The binder covers a mostly helical patch of a bacterial DUF86 domain-containing protein, where charged and nonpolar side chains lie beside a short loop. It is an antibody Fv, numbered sequentially along each chain rather than by an antibody scheme. Every structure and binding outcome here comes from computation, not from experiment.

Target sequence: MRTDRLYLADITEAAEDIQRFIGTTTENEFVGHDMMKSAVLQKLMVIGEAASRISAELTARHPEIPWRDIAGFRNIAVHAYFSVDWRIVWATATKDVPALAEQILALQH

Starting binder: VH: EVQLVESGGGLVQPGGSLRLSCAASGFIFYLYGMHWVRQAPGKGLEWVASINPLINKKYYADSVKGRFTISADTSKNTAYLQMNSLRAEDTAVYYCARALEITTDFKSALGYWGQGTLVTVSS VL: DIQMTQSPSSLSASVGDRVTITCRASQSISNELAWYQQKPGKAPKLLIYSASSLQSGVPSRFSGSRSGTDFTLTISSLQPEDFATYYCQQYYSSKVTFGQGTKVEIK

Predicted starting complex, target first:
Amino acid sequence: MRTDRLYLADITEAAEDIQRFIGTTTENEFVGHDMMKSAVLQKLMVIGEAASRISAELTARHPEIPWRDIAGFRNIAVHAYFSVDWRIVWATATKDVPALAEQILALQH
Amino acid sequence: EVQLVESGGGLVQPGGSLRLSCAASGFIFYLYGMHWVRQAPGKGLEWVASINPLINKKYYADSVKGRFTISADTSKNTAYLQMNSLRAEDTAVYYCARALEITTDFKSALGYWGQGTLVTVSS
Amino acid sequence: DIQMTQSPSSLSASVGDRVTITCRASQSISNELAWYQQKPGKAPKLLIYSASSLQSGVPSRFSGSRSGTDFTLTISSLQPEDFATYYCQQYYSSKVTFGQGTKVEIK
Repeated sequence: MRTDRLYLADITEAAEDIQRFIGTTTENEFVGHDMMKSAVLQKLMVIGEAASRISAELTARHPEIPWRDIAGFRNIAVHAYFSVDWRIVWATATKDVPALAEQILALQH
Repeated sequence: EVQLVESGGGLVQPGGSLRLSCAASGFIFYLYGMHWVRQAPGKGLEWVASINPLINKKYYADSVKGRFTISADTSKNTAYLQMNSLRAEDTAVYYCARALEITTDFKSALGYWGQGTLVTVSS
Repeated sequence: DIQMTQSPSSLSASVGDRVTITCRASQSISNELAWYQQKPGKAPKLLIYSASSLQSGVPSRFSGSRSGTDFTLTISSLQPEDFATYYCQQYYSSKVTFGQGTKVEIK
């Protein structure tokens, strides 16, 4: 059985992976980069799934973190296949994920 | 806490235009469907338009199609309703509302509502 | 378009009464129906979603049920704060429609 500690680590590791995958890439380069887009989506799915498995006890102690919305990152990955606005994926990967990862890292010993 | 704040209502002449804004906070904006619902004085609720910001999918009531445009600016966490060719029957309180659930097909109850903004279309 | 026919259009009741409001869909909408309460000068408030699920913070005296295309909102013991207008709404279609409303007034 995974614990909350392991799910939190999954989130922060996936967030670090996204940063590494993007590197110095610009938004315009990202939108045209099929392999990078696929890799980022896979990590957003990991982040969303891990967040959905965090215990109610932990999420109740940290209501400042939008756990339900983070879990919703899975929906970005599910819909990206046919219809997502890749500029939203870029903003998620470069702005929302790093900010949330900082909050999640602060929860770890 | 989820908050929705409408603005941009006012008095306008028939044939005129207004843009309503719905400033959102307390949630990741682009994950949820956003809706406009209006209520004419003494009347019931009438759905106007919906947008899914994630996929930029939009739907309109027949009564406003071709005259109104819903849009979203994810960088400002704001939904808009551009209203053109306004008529007296468009006079109403306009509410913005957020879907209760994260869905791809707009099939969700309207869980959160703003306080509304009054639009009056009169000579 | 899916028409939602709500009845009655108004009713008078006393505190403590059991109140029942009905909404009929013009076609099958599965359980994709919501109930809202609206007080004068205020925005609607979600009471019931998925035909019978109670929204967080809504008193347990409110309940919803479905029989085919007929949907019912029940208030088991009417309280002073329940005098309001109630709307049903289908969200089975992307073209959302509301019932015309039921005003619950003090007798």

## Design 1: heavy-chain G111E

The edit G111E replaces a CDR-H3 glycine that has no lasting contact with the target. According to the prediction, this variant binds better than the starting binder.

The glutamate forms a salt bridge with target R68, while heavy-chain Y32 and I102 settle against that arginine and heavy-chain L31 reaches target F73. An acid probably suits this spot because target R68 lies near another positive charge, heavy-chain R98. This design becomes the incumbent, the base for further edits.

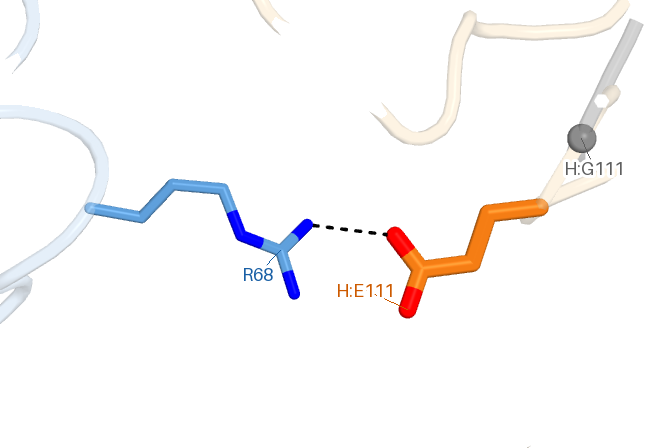
Heavy-chain G111E beside target R68, with the old side chain gray, the new one orange and target residues blue. In every panel, a dashed line is a polar contact in that particular model; the discussion ignores those that don't recur across predictions.

## Design 2: heavy-chain L54M and T104L

Heavy-chain L54, in CDR-H2, rests against target N75, I76 and V84, and heavy-chain T104, in CDR-H3, against target H79. The L54M/T104L variant brings no predicted gain or loss, so the incumbent stays.

Methionine keeps target I76 and V84, loses N75 and adds a backbone hydrogen bond to target D85. The new leucine still meets target H79. Both seem to be adequate substitutes.

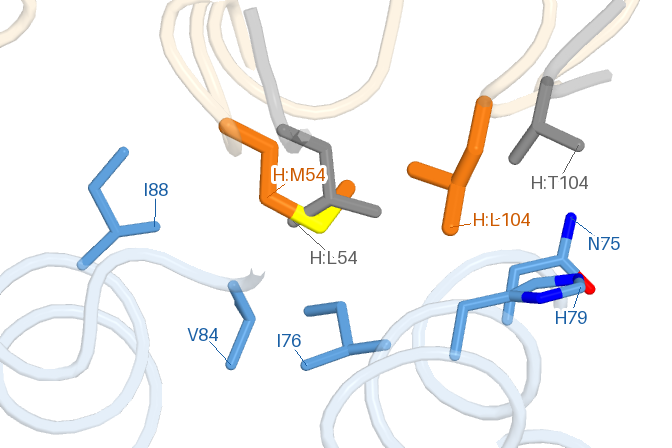
Heavy-chain L54M and T104L with target N75, I76, H79 and V84.

## Design 3: heavy-chain I102P and light-chain S94P

Heavy-chain I102, in CDR-H3, lies against target R68 and N75, whereas light-chain S94, in CDR-L3, makes no consistent contact. With both changed to proline, the binder is predicted to hold the target more firmly, and both edits carry forward.

Heavy-chain P102 touches target R68 and G72 and hydrogen-bonds to N75 through its backbone. Heavy-chain Y32 gains a hydrogen bond to the backbone of target D69. Light-chain P94 makes no consistent contact either. Proline may steady CDR-H3, but the two edits' contributions cannot be separated.

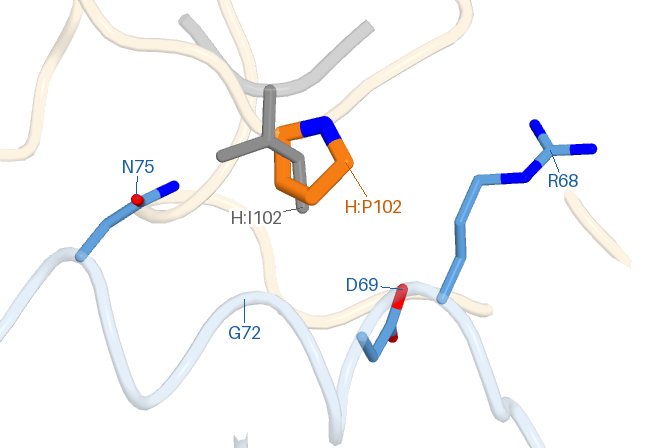
Heavy-chain I102P with target R68, G72 and N75.

## Design 4: heavy-chain L54F

L54F puts an aromatic ring where leucine meets target N75, I76 and V84. Compared with the incumbent, the computed outcome is negative for binding, and the edit is dropped.

Phenylalanine keeps target I76 and V84, leaves N75 and extends to I88 and V89. Reaching more nonpolar surface does not help, perhaps because the rigid ring fits less comfortably than leucine or methionine.

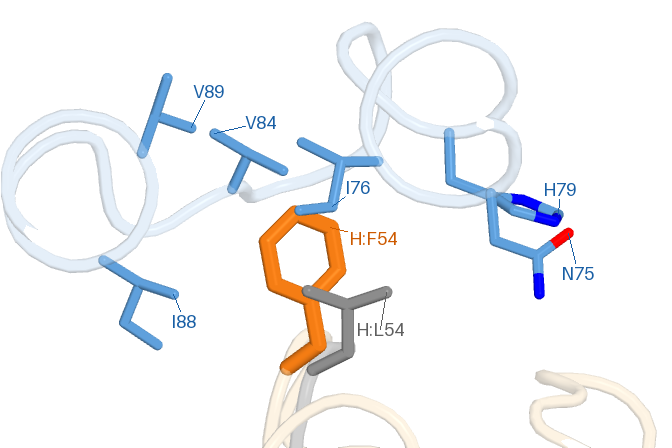
Heavy-chain L54F with target N75, I76, V84, I88 and V89.

## Design 5: heavy-chain Y32K

Heavy-chain Y32, in CDR-H1, leans on target D69 and hydrogen-bonds to its side chain and backbone. After Y32K, the binder is expected to show a large loss in affinity, so tyrosine stays.

Lysine forms a salt bridge with target D69, but heavy-chain I28 loses both its packing and its backbone hydrogen bond there. The aspartate apparently needs a closely fitted set of partners, which an opposite charge alone cannot replace.

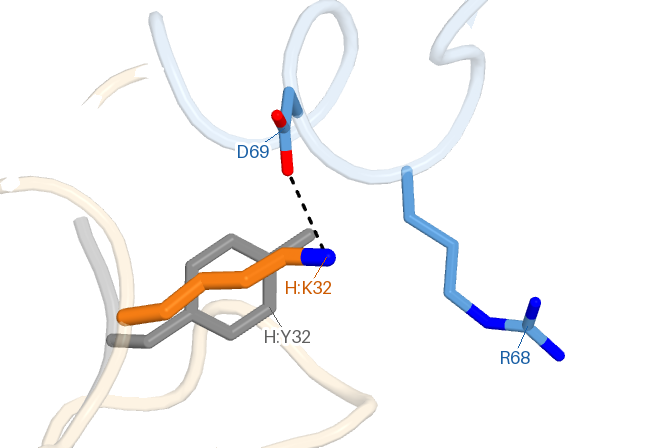
Heavy-chain Y32K with target R68 and D69.

## Design 6: heavy-chain L54M and E101Q

L54M again replaces the leucine lying on target N75, I76 and V84, while E101Q neutralizes a CDR-H3 glutamate that only grazes target R68. The variant's predicted affinity is maintained, and the incumbent stands.

Glutamine packs against target R68, and methionine retains only target I76. Together with design 2, this suggests that heavy-chain position 54 tolerates a flexible nonpolar side chain even without the contact to target N75.

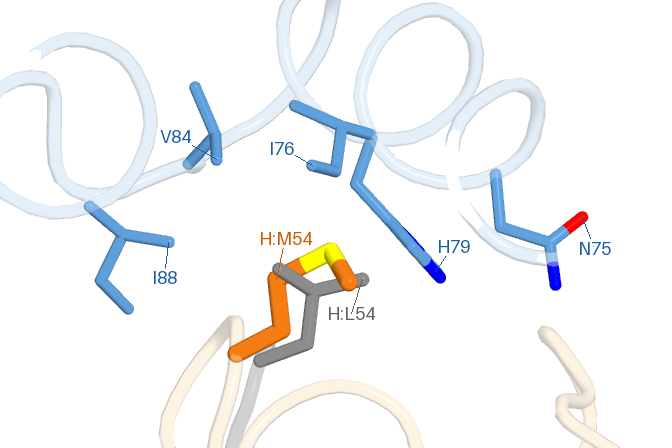
Heavy-chain L54M with target N75, I76 and V84.

## Design 7: heavy-chain I28L and P102I

Heavy-chain I28, in CDR-H1, touches target D69, F73 and D96. P102I undoes the proline that contacts target R68, G72 and N75. According to the prediction, this variant binds about as well as the incumbent, and neither edit is adopted.

Leucine reproduces the old contacts, including the backbone hydrogen bond to target D69, and the restored isoleucine returns to target R68 and N75. Either the proline matters little or the two edits offset each other.

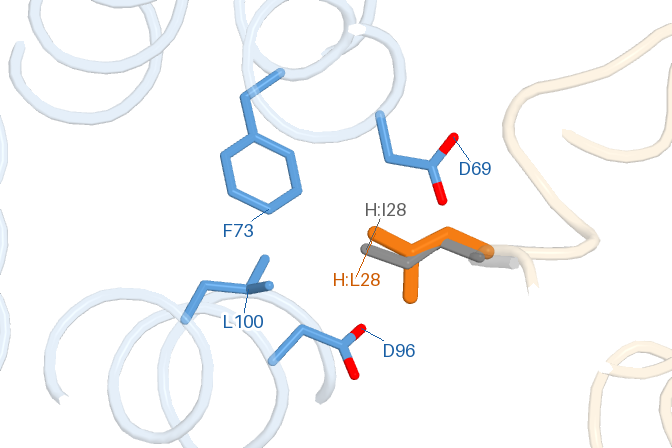
Heavy-chain I28L with target D69, F73 and D96.

## Design 8: heavy-chain L100I

Heavy-chain L100, in CDR-H3, hydrogen-bonds to target R68 through its backbone. For the L100I variant, the prediction is neither gain nor loss, leaving the incumbent in place.

Isoleucine keeps that bond, as one might expect of a main-chain interaction. Heavy-chain Y32 loses its bond to the backbone of target D69, so that particular bond seems dispensable.

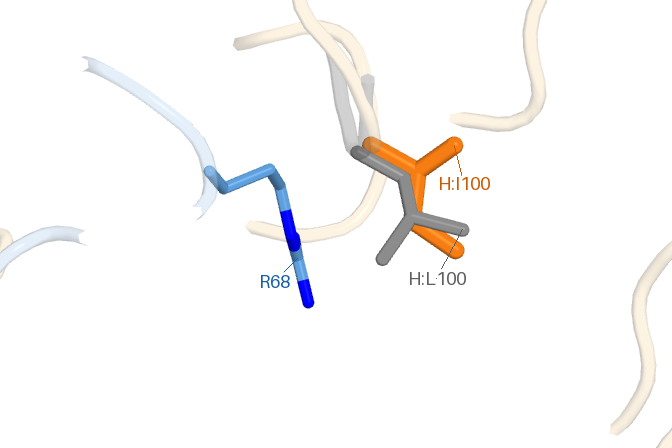
Heavy-chain L100I with target R68.

## Design 9: heavy-chain L54I and E111G

L54I reshapes the side chain against target N75, I76 and V84, and E111G removes the glutamate paired with target R68. With these edits, the modelled binder holds the target less firmly, and both are discarded.

Isoleucine merely brushes the surface, and glycine has no stable contact, although heavy-chain E101 now bridges to target R68. Looser packing and the missing glutamate could each contribute.

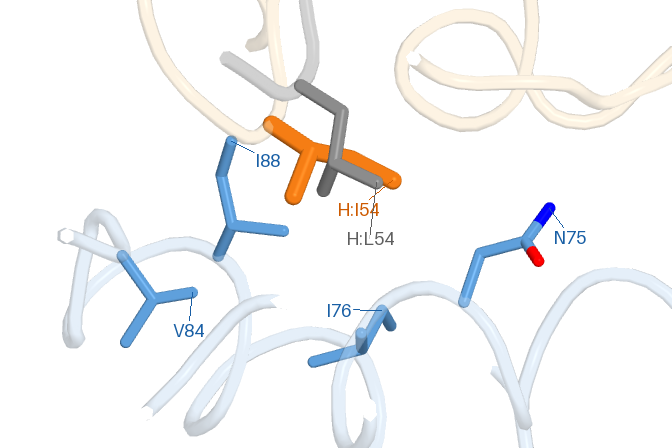
Heavy-chain L54I with target N75, I76, V84 and I88.

## Design 10: heavy-chain I55V and light-chain P94S

Heavy-chain I55, in CDR-H2, touches target H79 and S83, while light-chain P94 has no regular partner on the target. After I55V and P94S, the binder is expected to roughly match the incumbent in affinity, so nothing changes hands.

The shorter valine keeps target H79 but gives up S83, and the serine stays unengaged. Neither that lost contact nor the light-chain proline appears essential.

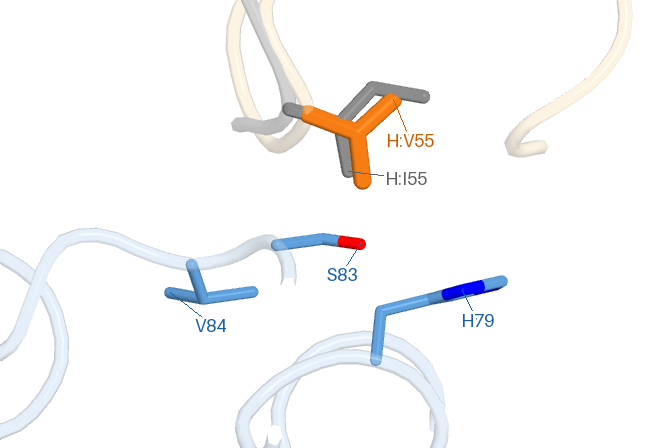
Heavy-chain I55V with target H79, S83 and V84.

## Design 11: heavy-chain L31R

Heavy-chain L31, in CDR-H1, nestles among target D69, G72, F73 and I76. The L31R variant's predicted affinity decreases sharply, and leucine is retained.

No reliable bound structure emerges, so the arginine's contacts are unknown. A long, charged side chain probably cannot fit this snug, largely nonpolar site, even with an aspartate at its edge.

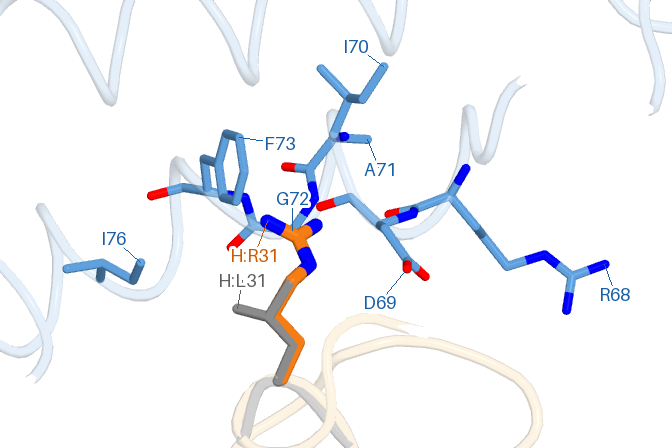
Heavy-chain L31R, laid onto the incumbent's pose, with target D69, G72, F73 and I76.

## Design 12: heavy-chain Y30V and T103I

Heavy-chain Y30, in CDR-H1, lies on target I76 and I88 and hydrogen-bonds to T92 and D96. Heavy-chain T103, in CDR-H3, only skims target N75. Against the incumbent, the computed effect of Y30V with T103I is negative for binding, and neither is kept.

Valine holds only target I88, and isoleucine remains marginal. The loss of tyrosine's reach and hydrogen bonds is a plausible cause, though it is not isolated here.

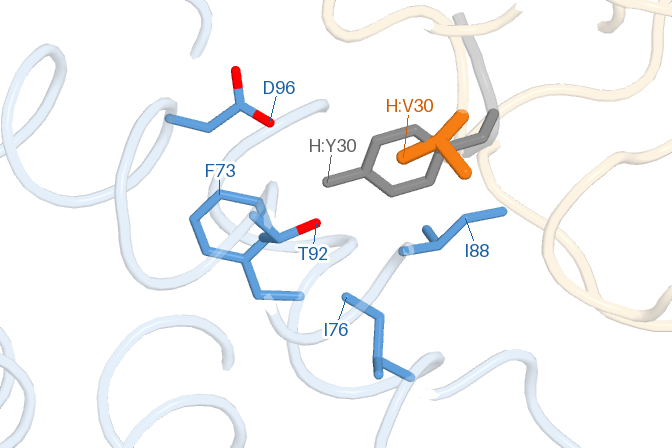
Heavy-chain Y30V with target I76, I88, T92 and D96.

## Design 13: heavy-chain I28L and L100Q

I28L revisits the isoleucine on target D69, F73 and D96, and L100Q replaces the leucine whose backbone bonds to target R68. According to the prediction, this variant binds better than the incumbent, which it replaces.

Both positions keep their contacts, while neighbouring heavy-chain E101 gains a salt bridge with target R68. A polar glutamine may help the loop settle around that charge. However, the same bridge appears in designs 5 and 9, so it guarantees nothing, and neither edit is tested alone.

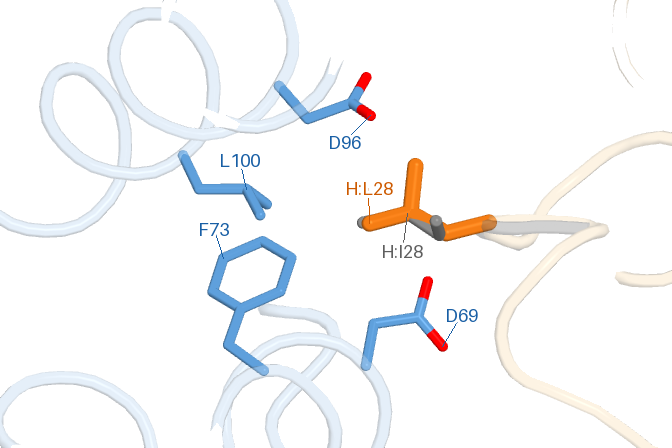
Heavy-chain I28L beside target D69, F73 and D96.

## Design 14: heavy-chain Y30F and L54V

Y30F removes the hydroxyl that bonds to target T92 and D96, and L54V shortens the side chain on target N75, I76 and V84. This variant is one to drop: it is predicted to bind far worse.

Phenylalanine touches target I76, I88 and T92 without hydrogen bonding, and valine scarcely reaches the target. Heavy-chain E101 also loses its salt bridge. Weakening two sites at once may explain the size of the loss, but each edit's share is unknown.

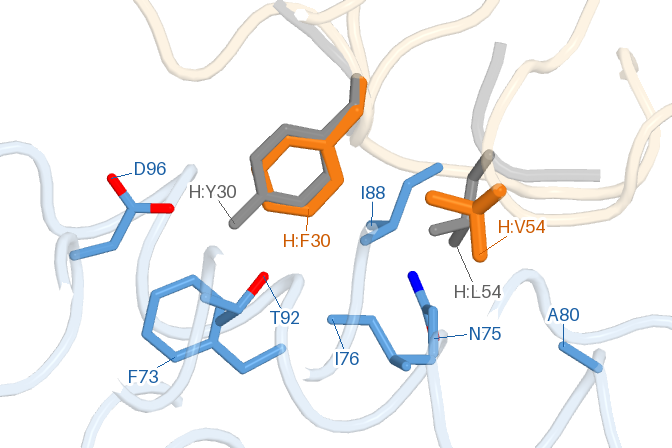
Heavy-chain Y30F and L54V with target N75, I76, I88, T92 and D96.

## Design 15: heavy-chain L54E

L54E places an acid where leucine contacts target N75, I76 and V84. With this edit, the binder is predicted to hold the target far less firmly, so the incumbent stays.

Glutamate keeps target I76 but turns from V84 to hydrogen-bond with H79, and heavy-chain T104 loses its own bond to that histidine. The new bond probably cannot repay the cost of setting a charge against nonpolar surface.

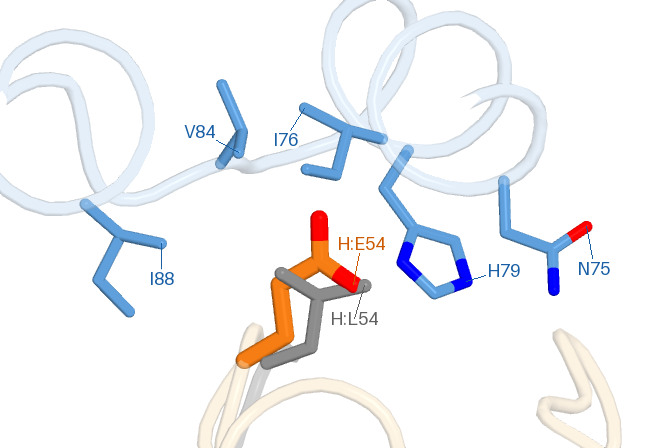
Heavy-chain L54E with target N75, I76, H79 and V84.

## What the predictions favor

Design 13 is the best overall, with a confidently modelled interface and far better predicted binding than the start. It carries heavy-chain I28L, L100Q, I102P and G111E, plus light-chain S94P.

Final binder: VH: EVQLVESGGGLVQPGGSLRLSCAASGFLFYLYGMHWVRQAPGKGLEWVASINPLINKKYYADSVKGRFTISADTSKNTAYLQMNSLRAEDTAVYYCARAQEPTTDFKSALEYWGQGTLVTVSS VL: DIQMTQSPSSLSASVGDRVTITCRASQSISNELAWYQQKPGKAPKLLIYSASSLQSGVPSRFSGSRSGTDFTLTISSLQPEDFATYYCQQYYSPKVTFGQGTKVEIK

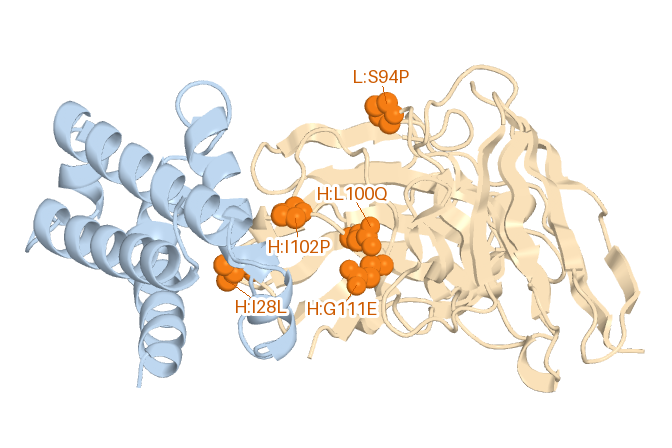
The final complex, with the target pale blue, the binder pale orange and side chains that differ from the start as orange spheres.

The heavy chain carries the modelled interface. In CDR-H1, the predictions favor Y32 against target D69, L31 against target G72, F73 and I76, and probably Y30 for its hydrogen bonds to target T92 and D96. Heavy-chain position 28 accepts leucine or isoleucine.

In CDR-H2, they favor leucine at heavy-chain position 54, over target I76 and V84, with methionine tolerated. In CDR-H3, they favor acidic partners for target R68, most clearly heavy-chain E111. Heavy-chain Q100 and P102 add backbone hydrogen bonds to target R68 and N75, though their individual benefits are unproven.

The substitutions to avoid on the heavy chain are arginine at 31, lysine at 32, and glutamate or phenylalanine at 54. Paired edits also caution against losing the hydroxyl at 30, or placing beta-branched valine or isoleucine at 54.